# Nanobody contacts with a YcfA family protein

The target is a YcfA family protein: MGKYEKLLFQILRGSSDANISFSDLVKLLSHFGFEMRVKGSHHIFRKDGVEERPNLQKEGSKAKPYQVKQVRNLILKYKLGDEE

The starting nanobody, numbered sequentially along its chain, is: QVQLVESGGGLVQAGGSLRLSCAASGILSSFYYAGWYRQAPGKERELVAGIIISYGVTYYADSVKGRFTISRDNAKNTVYLQMNSLKPEDTAVYYCAADSEPGGEHSYWGQGTQVTVSS

Every structure and every statement about binding below comes from computational prediction, not from measurement.

## The loops around target Leu12 and Arg13

The first design carries Y33F/G103V, and its predicted affinity decreases. In CDR1, Phe33 lies against target Phe9 and Arg13, as tyrosine does. In CDR3, Val103 keeps the backbone hydrogen bond to target Arg13 and adds contact with Gly14, but the binder's Pro102 leaves target Arg72. A branched side chain may strain a loop shaped around glycine, although the two replacements cannot be judged separately. The starting sequence remains the incumbent, the best design so far.

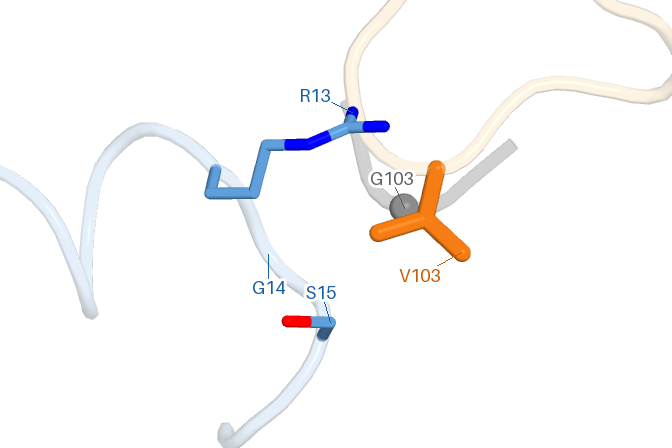
G103V beside Arg13, Gly14 and Ser15, with the old side chain in gray, the new one in orange and the target's residues in blue. These views use one predicted model apiece and draw its polar contacts as dashes; some don't hold up in repeat predictions, and the text doesn't count them.

With Y32F/Y55D, predicted affinity decreases sharply, and the model cannot place the binder reliably. In the incumbent, Tyr32 of CDR1 touches target Leu12 and Leu76 and hydrogen-bonds to the Leu12 backbone. Tyr55 of CDR2 rests among target Leu8, Leu12, Ile75, Lys79 and Asp82, bonding to the Leu80 backbone. Phenylalanine lacks the hydroxyl, while aspartate would bring a negative charge to a largely nonpolar site beside Asp82. Either could contribute.

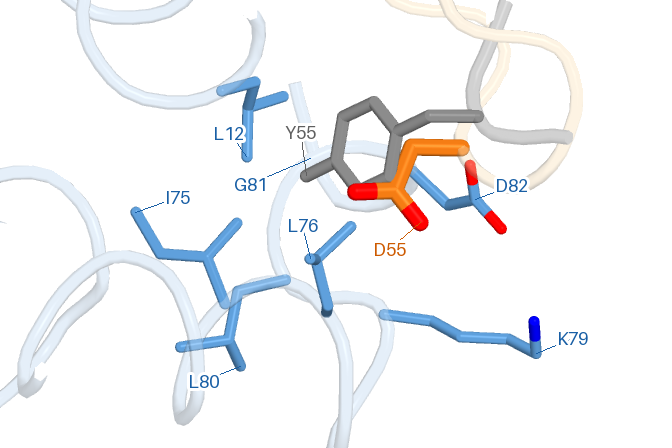
Y55D with target Leu12, Ile75, Leu76 and Lys79 to Asp82.

S107A leaves predicted affinity essentially unchanged. Neither serine nor alanine at this CDR3 position touches the target consistently, which probably explains the indifference. The binder's Tyr55 gains contact with target Leu76, without evident benefit, and the replacement is not retained.

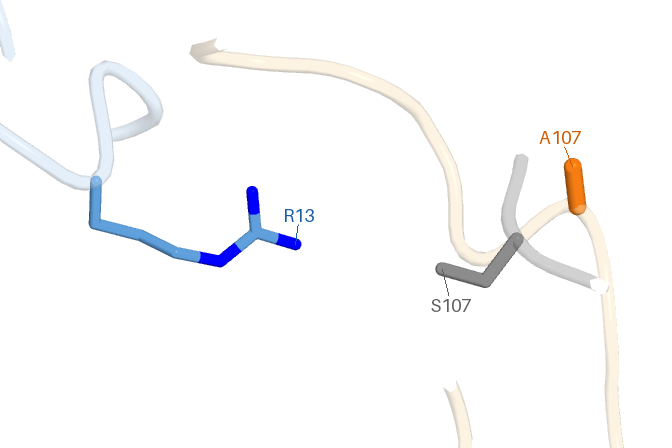
S107A shown with target Arg13.

## The surface around target Phe9

A large decrease in predicted affinity follows Y33W/I52L. Trp33 still meets target Phe9 and Arg13, Leu52 of CDR2 still meets Phe9 and Leu12, and the binder's Tyr55 also reaches target Leu76. These contacts do not explain the loss. Since both replaced residues bear on Phe9, a larger ring or a differently branched neighbour may fit that shared surface poorly.

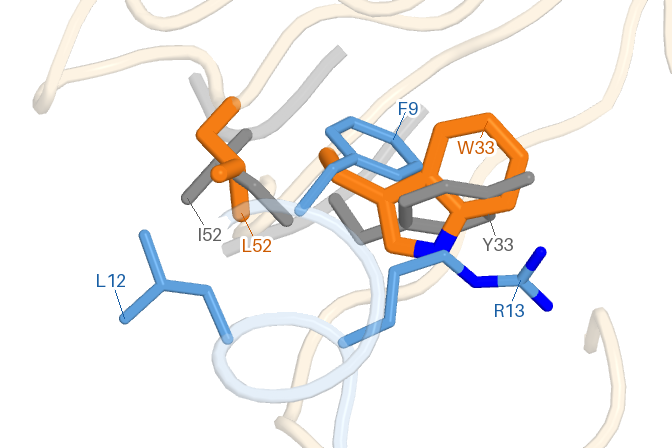
I52L and Y33W against target Phe9, Leu12 and Arg13.

Predicted affinity also decreases with I52M/Y59L, both in CDR2. Met52 adds target Arg13 to isoleucine's partners, and Leu59 touches Lys6 as well as Phe9, while the binder's Pro102 loses target Arg72. The wider reach may be a poor exchange for a compact isoleucine and an aromatic ring against Phe9. The incumbent keeps both original residues.

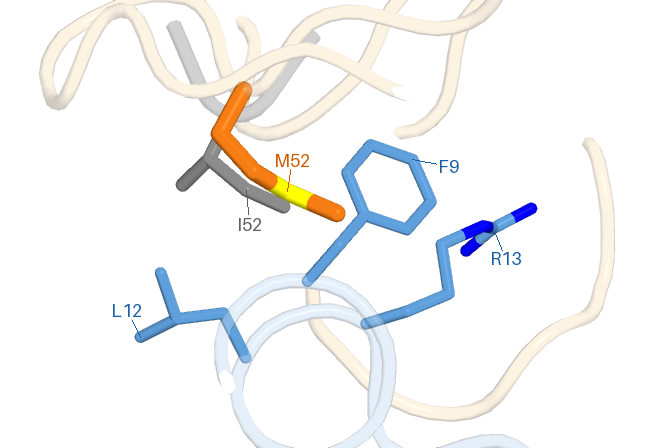
I52M next to target Phe9, Leu12 and Arg13.

## CDR3 between target Arg13 and Arg72

When G103E is made alone, predicted affinity decreases. Glutamate preserves the backbone bond to target Arg13, touches Gly14 and forms a salt bridge with target Arg72, but it also approaches the negative charge of Asp17. Repulsion may offset the bridge. An explanation that would also cover valine is that the loop needs the backbone freedom of glycine.

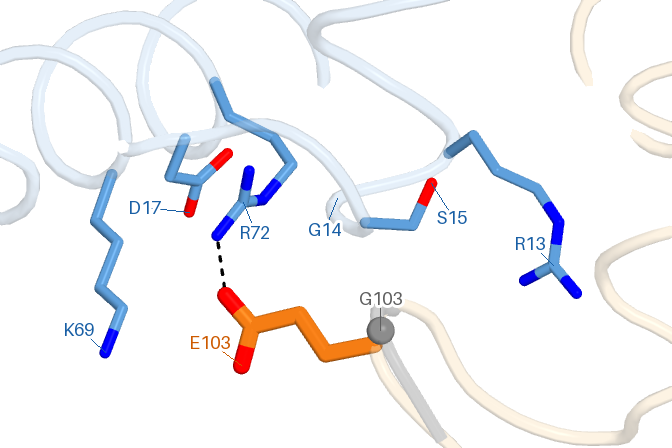
G103E among target Arg13, Gly14, Asp17 and Arg72.

P102Y brings a steep decrease in predicted affinity. Pro102 rests against target Arg72, whereas the tyrosine variant has no dependable binding arrangement from which to read contacts. Proline restricts the backbone, so it plausibly holds CDR3 in a shape that a bulky, less constrained residue cannot maintain.

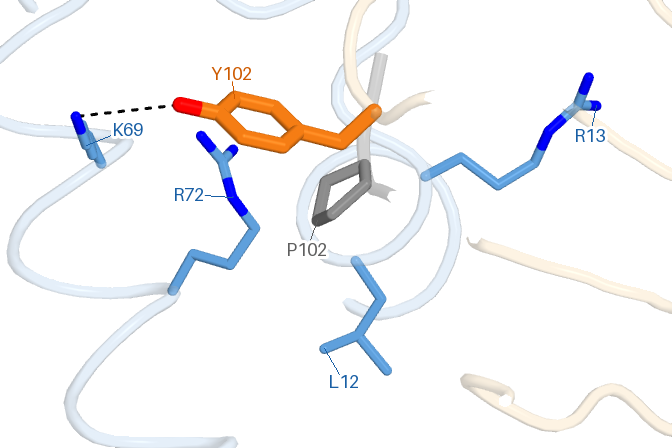
P102Y near target Leu12, Arg13, Lys69 and Arg72.

For Y33F/S100R, predicted affinity stays about level, and the incumbent stands. Phe33 again retains target Phe9 and Arg13, position 100 in CDR3 makes no lasting contact as serine or arginine, and the binder's Leu47 now touches Phe9. The Tyr33 hydroxyl thus appears dispensable here. This points toward G103V as the liability in the first design, unless Arg100 masks a cost.

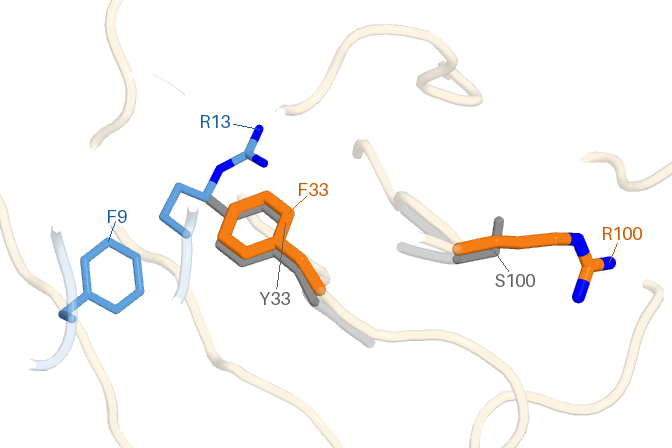
Y33F and S100R with target Phe9 and Arg13.

## The target's C-terminal region and the Arg13 contacts

With Y55W, predicted affinity increases, and this design becomes the incumbent. Tryptophan keeps all of tyrosine's partners, including the hydrogen bond to the target's Leu80 backbone, and extends to Leu76 and Gly81. The larger indole probably fills the space between the target's helical leucines and its C-terminal loop more completely, while still offering a hydrogen-bond donor. Nearby, the binder's Ile52 reaches target Arg13, and its Thr58 backbone bonds to target Glu5.

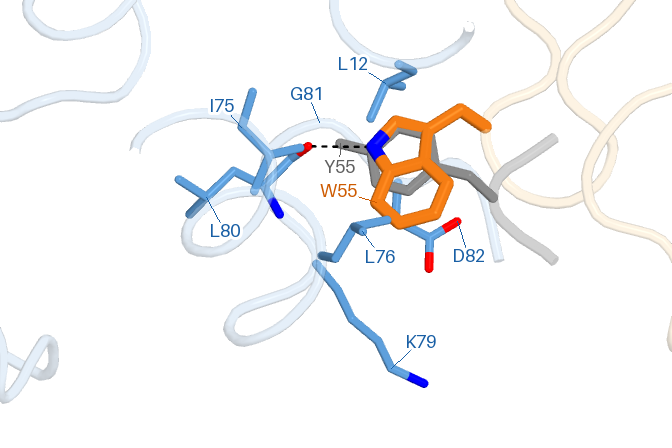
Y55W among target Leu12, Ile75, Leu76 and Lys79 to Asp82.

D99N/G103Q, made on this new incumbent, decreases predicted affinity greatly. Asp99 in CDR3 forms a salt bridge with target Arg13, but neutral asparagine only grazes that residue. Gln103 keeps the backbone bond, touches target Gly14 and hydrogen-bonds to Asp17, while the binder's Pro102 parts from target Arg72. Losing the charge pair is a likely cost, but glycine is lost too, and their shares are unknown.

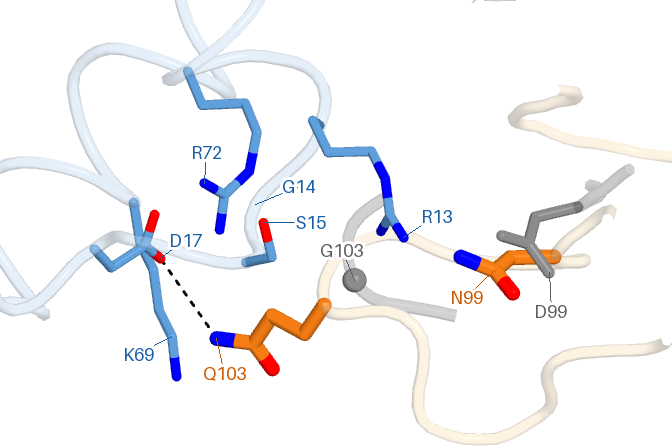
G103Q and D99N around target Arg13, Gly14, Asp17 and Arg72.

The pair Y32L/S54R increases predicted affinity, and both replacements join Trp55 in the incumbent. Leu32 gives up tyrosine's hydrogen bond and only brushes target Leu12 and Leu76. In CDR2, Ser54 scarcely reaches the acidic tail of Asp82, Glu83 and Glu84, whereas Arg54 lies along target Lys79 and Asp82 and forms a salt bridge with the latter. A long, positive side chain suits this tail and is the more obvious source of the gain, although neither replacement is tested alone.

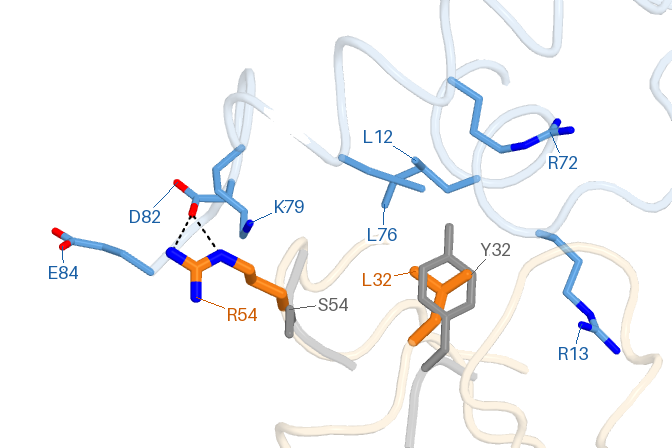
S54R and Y32L with target Leu12, Leu76, Lys79, Asp82 and Glu84.

Predicted affinity decreases with V57L. Both residues at this CDR2 position touch target Glu5, Leu8 and Phe9, so the visible differences lie elsewhere. The binder's Thr58 loses its hydrogen bonds to Glu5, and the binder's own framework Arg72 loses a salt bridge to target Glu83. The longer leucine may nudge CDR2 away from the helix, and valine is kept.

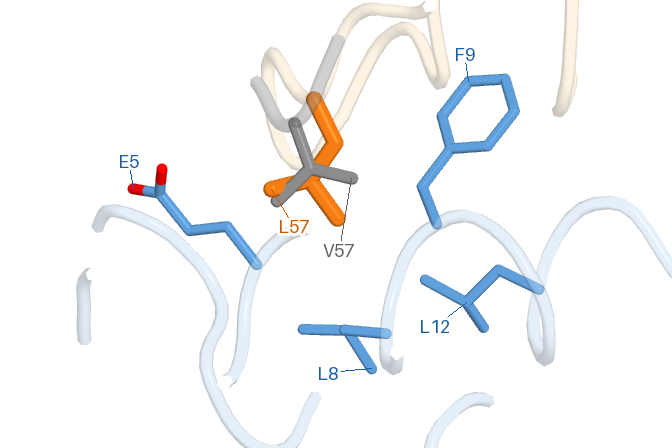
V57L against target Glu5, Leu8, Phe9 and Leu12.

## CDR1 and CDR2 on the hydrophobic patch

Combining Y33F/W55Y produces a large decrease in predicted affinity. Phe33 keeps its usual partners, but Tyr55 lacks tryptophan's contacts with target Leu8, Leu76 and Lys79, and its hydrogen bond goes to the Ile75 backbone instead of Leu80. Given the earlier tolerance of Phe33, position 55 is the likelier cause.

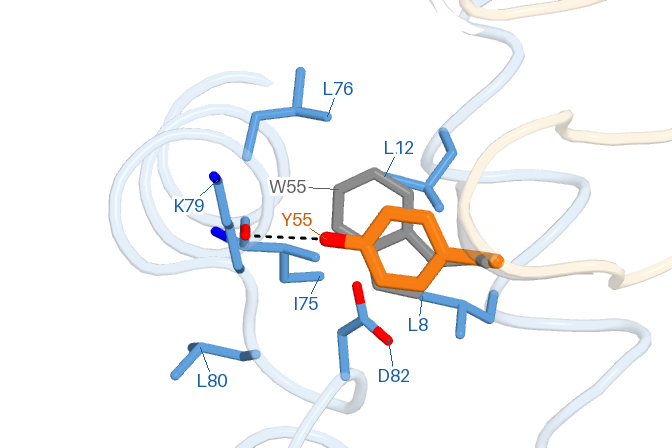
W55Y with target Leu8, Leu12, Ile75, Leu76, Lys79 and Leu80.

L32F decreases predicted affinity. Phenylalanine sits more firmly on target Leu12 and Leu76 than leucine does, yet the binder's Pro102 loses target Arg72. A ring here may improve local packing at the expense of CDR3 placement, so Leu32 stays.

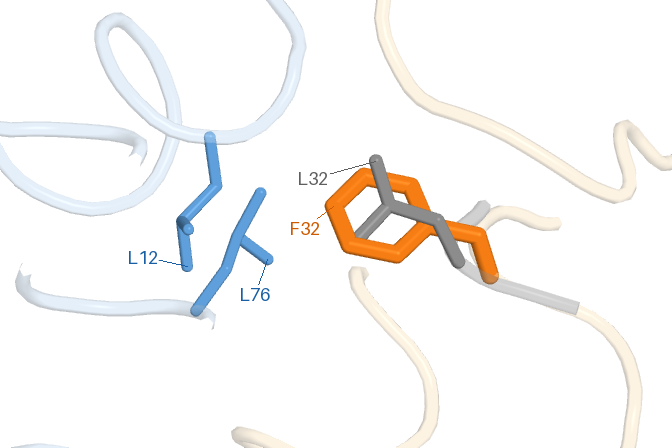
L32F beside target Leu12 and Leu76.

Under Y33I, predicted affinity decreases markedly. Isoleucine touches target Leu12 in addition to Phe9 and Arg13, but the binder shifts on the target. Its Ile52 trades Phe9 and Arg13 for Leu8, and its Arg54 leaves Lys79. New contacts from the binder's Tyr37 to Arg13 and Leu47 to Phe9 evidently do not compensate. A flat ring at position 33 seems to help set the binder's orientation.

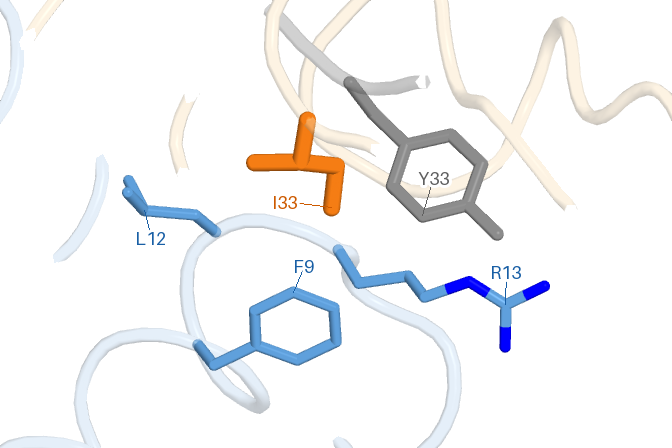
Y33I against target Phe9, Leu12 and Arg13.

On its own, W55Y causes a large decrease in predicted affinity, showing that such a loss does not require Y33F. Tyr55 retains target Leu76 this time, but again misses Leu8 and Lys79 and bonds to the Ile75 backbone. The binder's Arg54 no longer lies against target Asp82, and its Arg72 switches from Glu83 to Glu84. Tyrosine does not recover the Leu80 bond it makes in the starting design, which suggests that the reshaped interface depends on tryptophan.

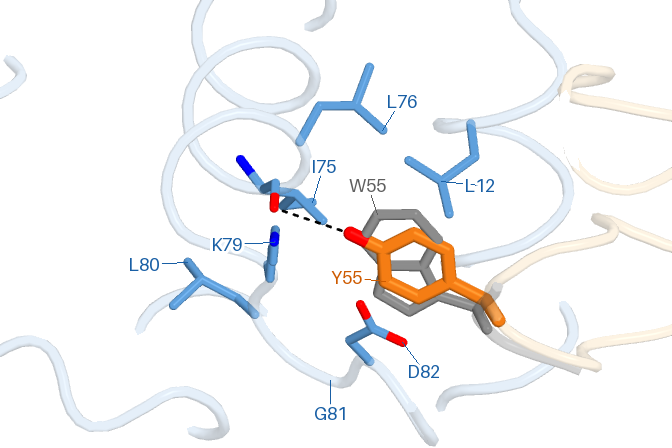
W55Y among target Leu12, Ile75, Leu76 and Lys79 to Asp82.

## What the target asks of a binder

The best design carries Y32L/S54R/Y55W, with a confidently modelled interface and a large increase in predicted affinity over the start: QVQLVESGGGLVQAGGSLRLSCAASGILSSFLYAGWYRQAPGKERELVAGIIIRWGVTYYADSVKGRFTISRDNAKNTVYLQMNSLKPEDTAVYYCAADSEPGGEHSYWGQGTQVTVSS

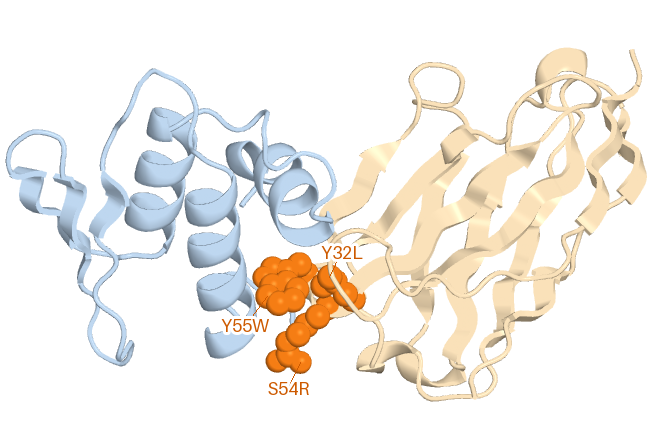
The whole final complex, with the target in pale blue, the binder in pale orange and the side chains that differ from the start as orange spheres.

The predictions favor tryptophan at binder position 55, covering target Leu8, Leu12, Ile75 and Leu76 and bonding to the Leu80 backbone. Beside it they favor a positive Arg54 facing target Asp82, a preference established only together with Leu32. Around target Phe9, they favor a tyrosine-sized ring at binder position 33, compact branched residues at 52 and 57, and retention of Tyr59, with Thr58 able to bond to target Glu5. In CDR3, they favor a negative Asp99 against target Arg13, Pro102 against target Arg72, and glycine at 103.

The predictions argue against smaller residues at binder position 55, isoleucine at 33, leucine at 57, phenylalanine in place of Leu32, and bulkier residues at 102 or 103. Positions 100 and 107 show no benefit from the replacements tried. Added contacts at one residue often accompany a decrease in predicted affinity, so a replacement is most promising when it also leaves the neighbouring contacts in place.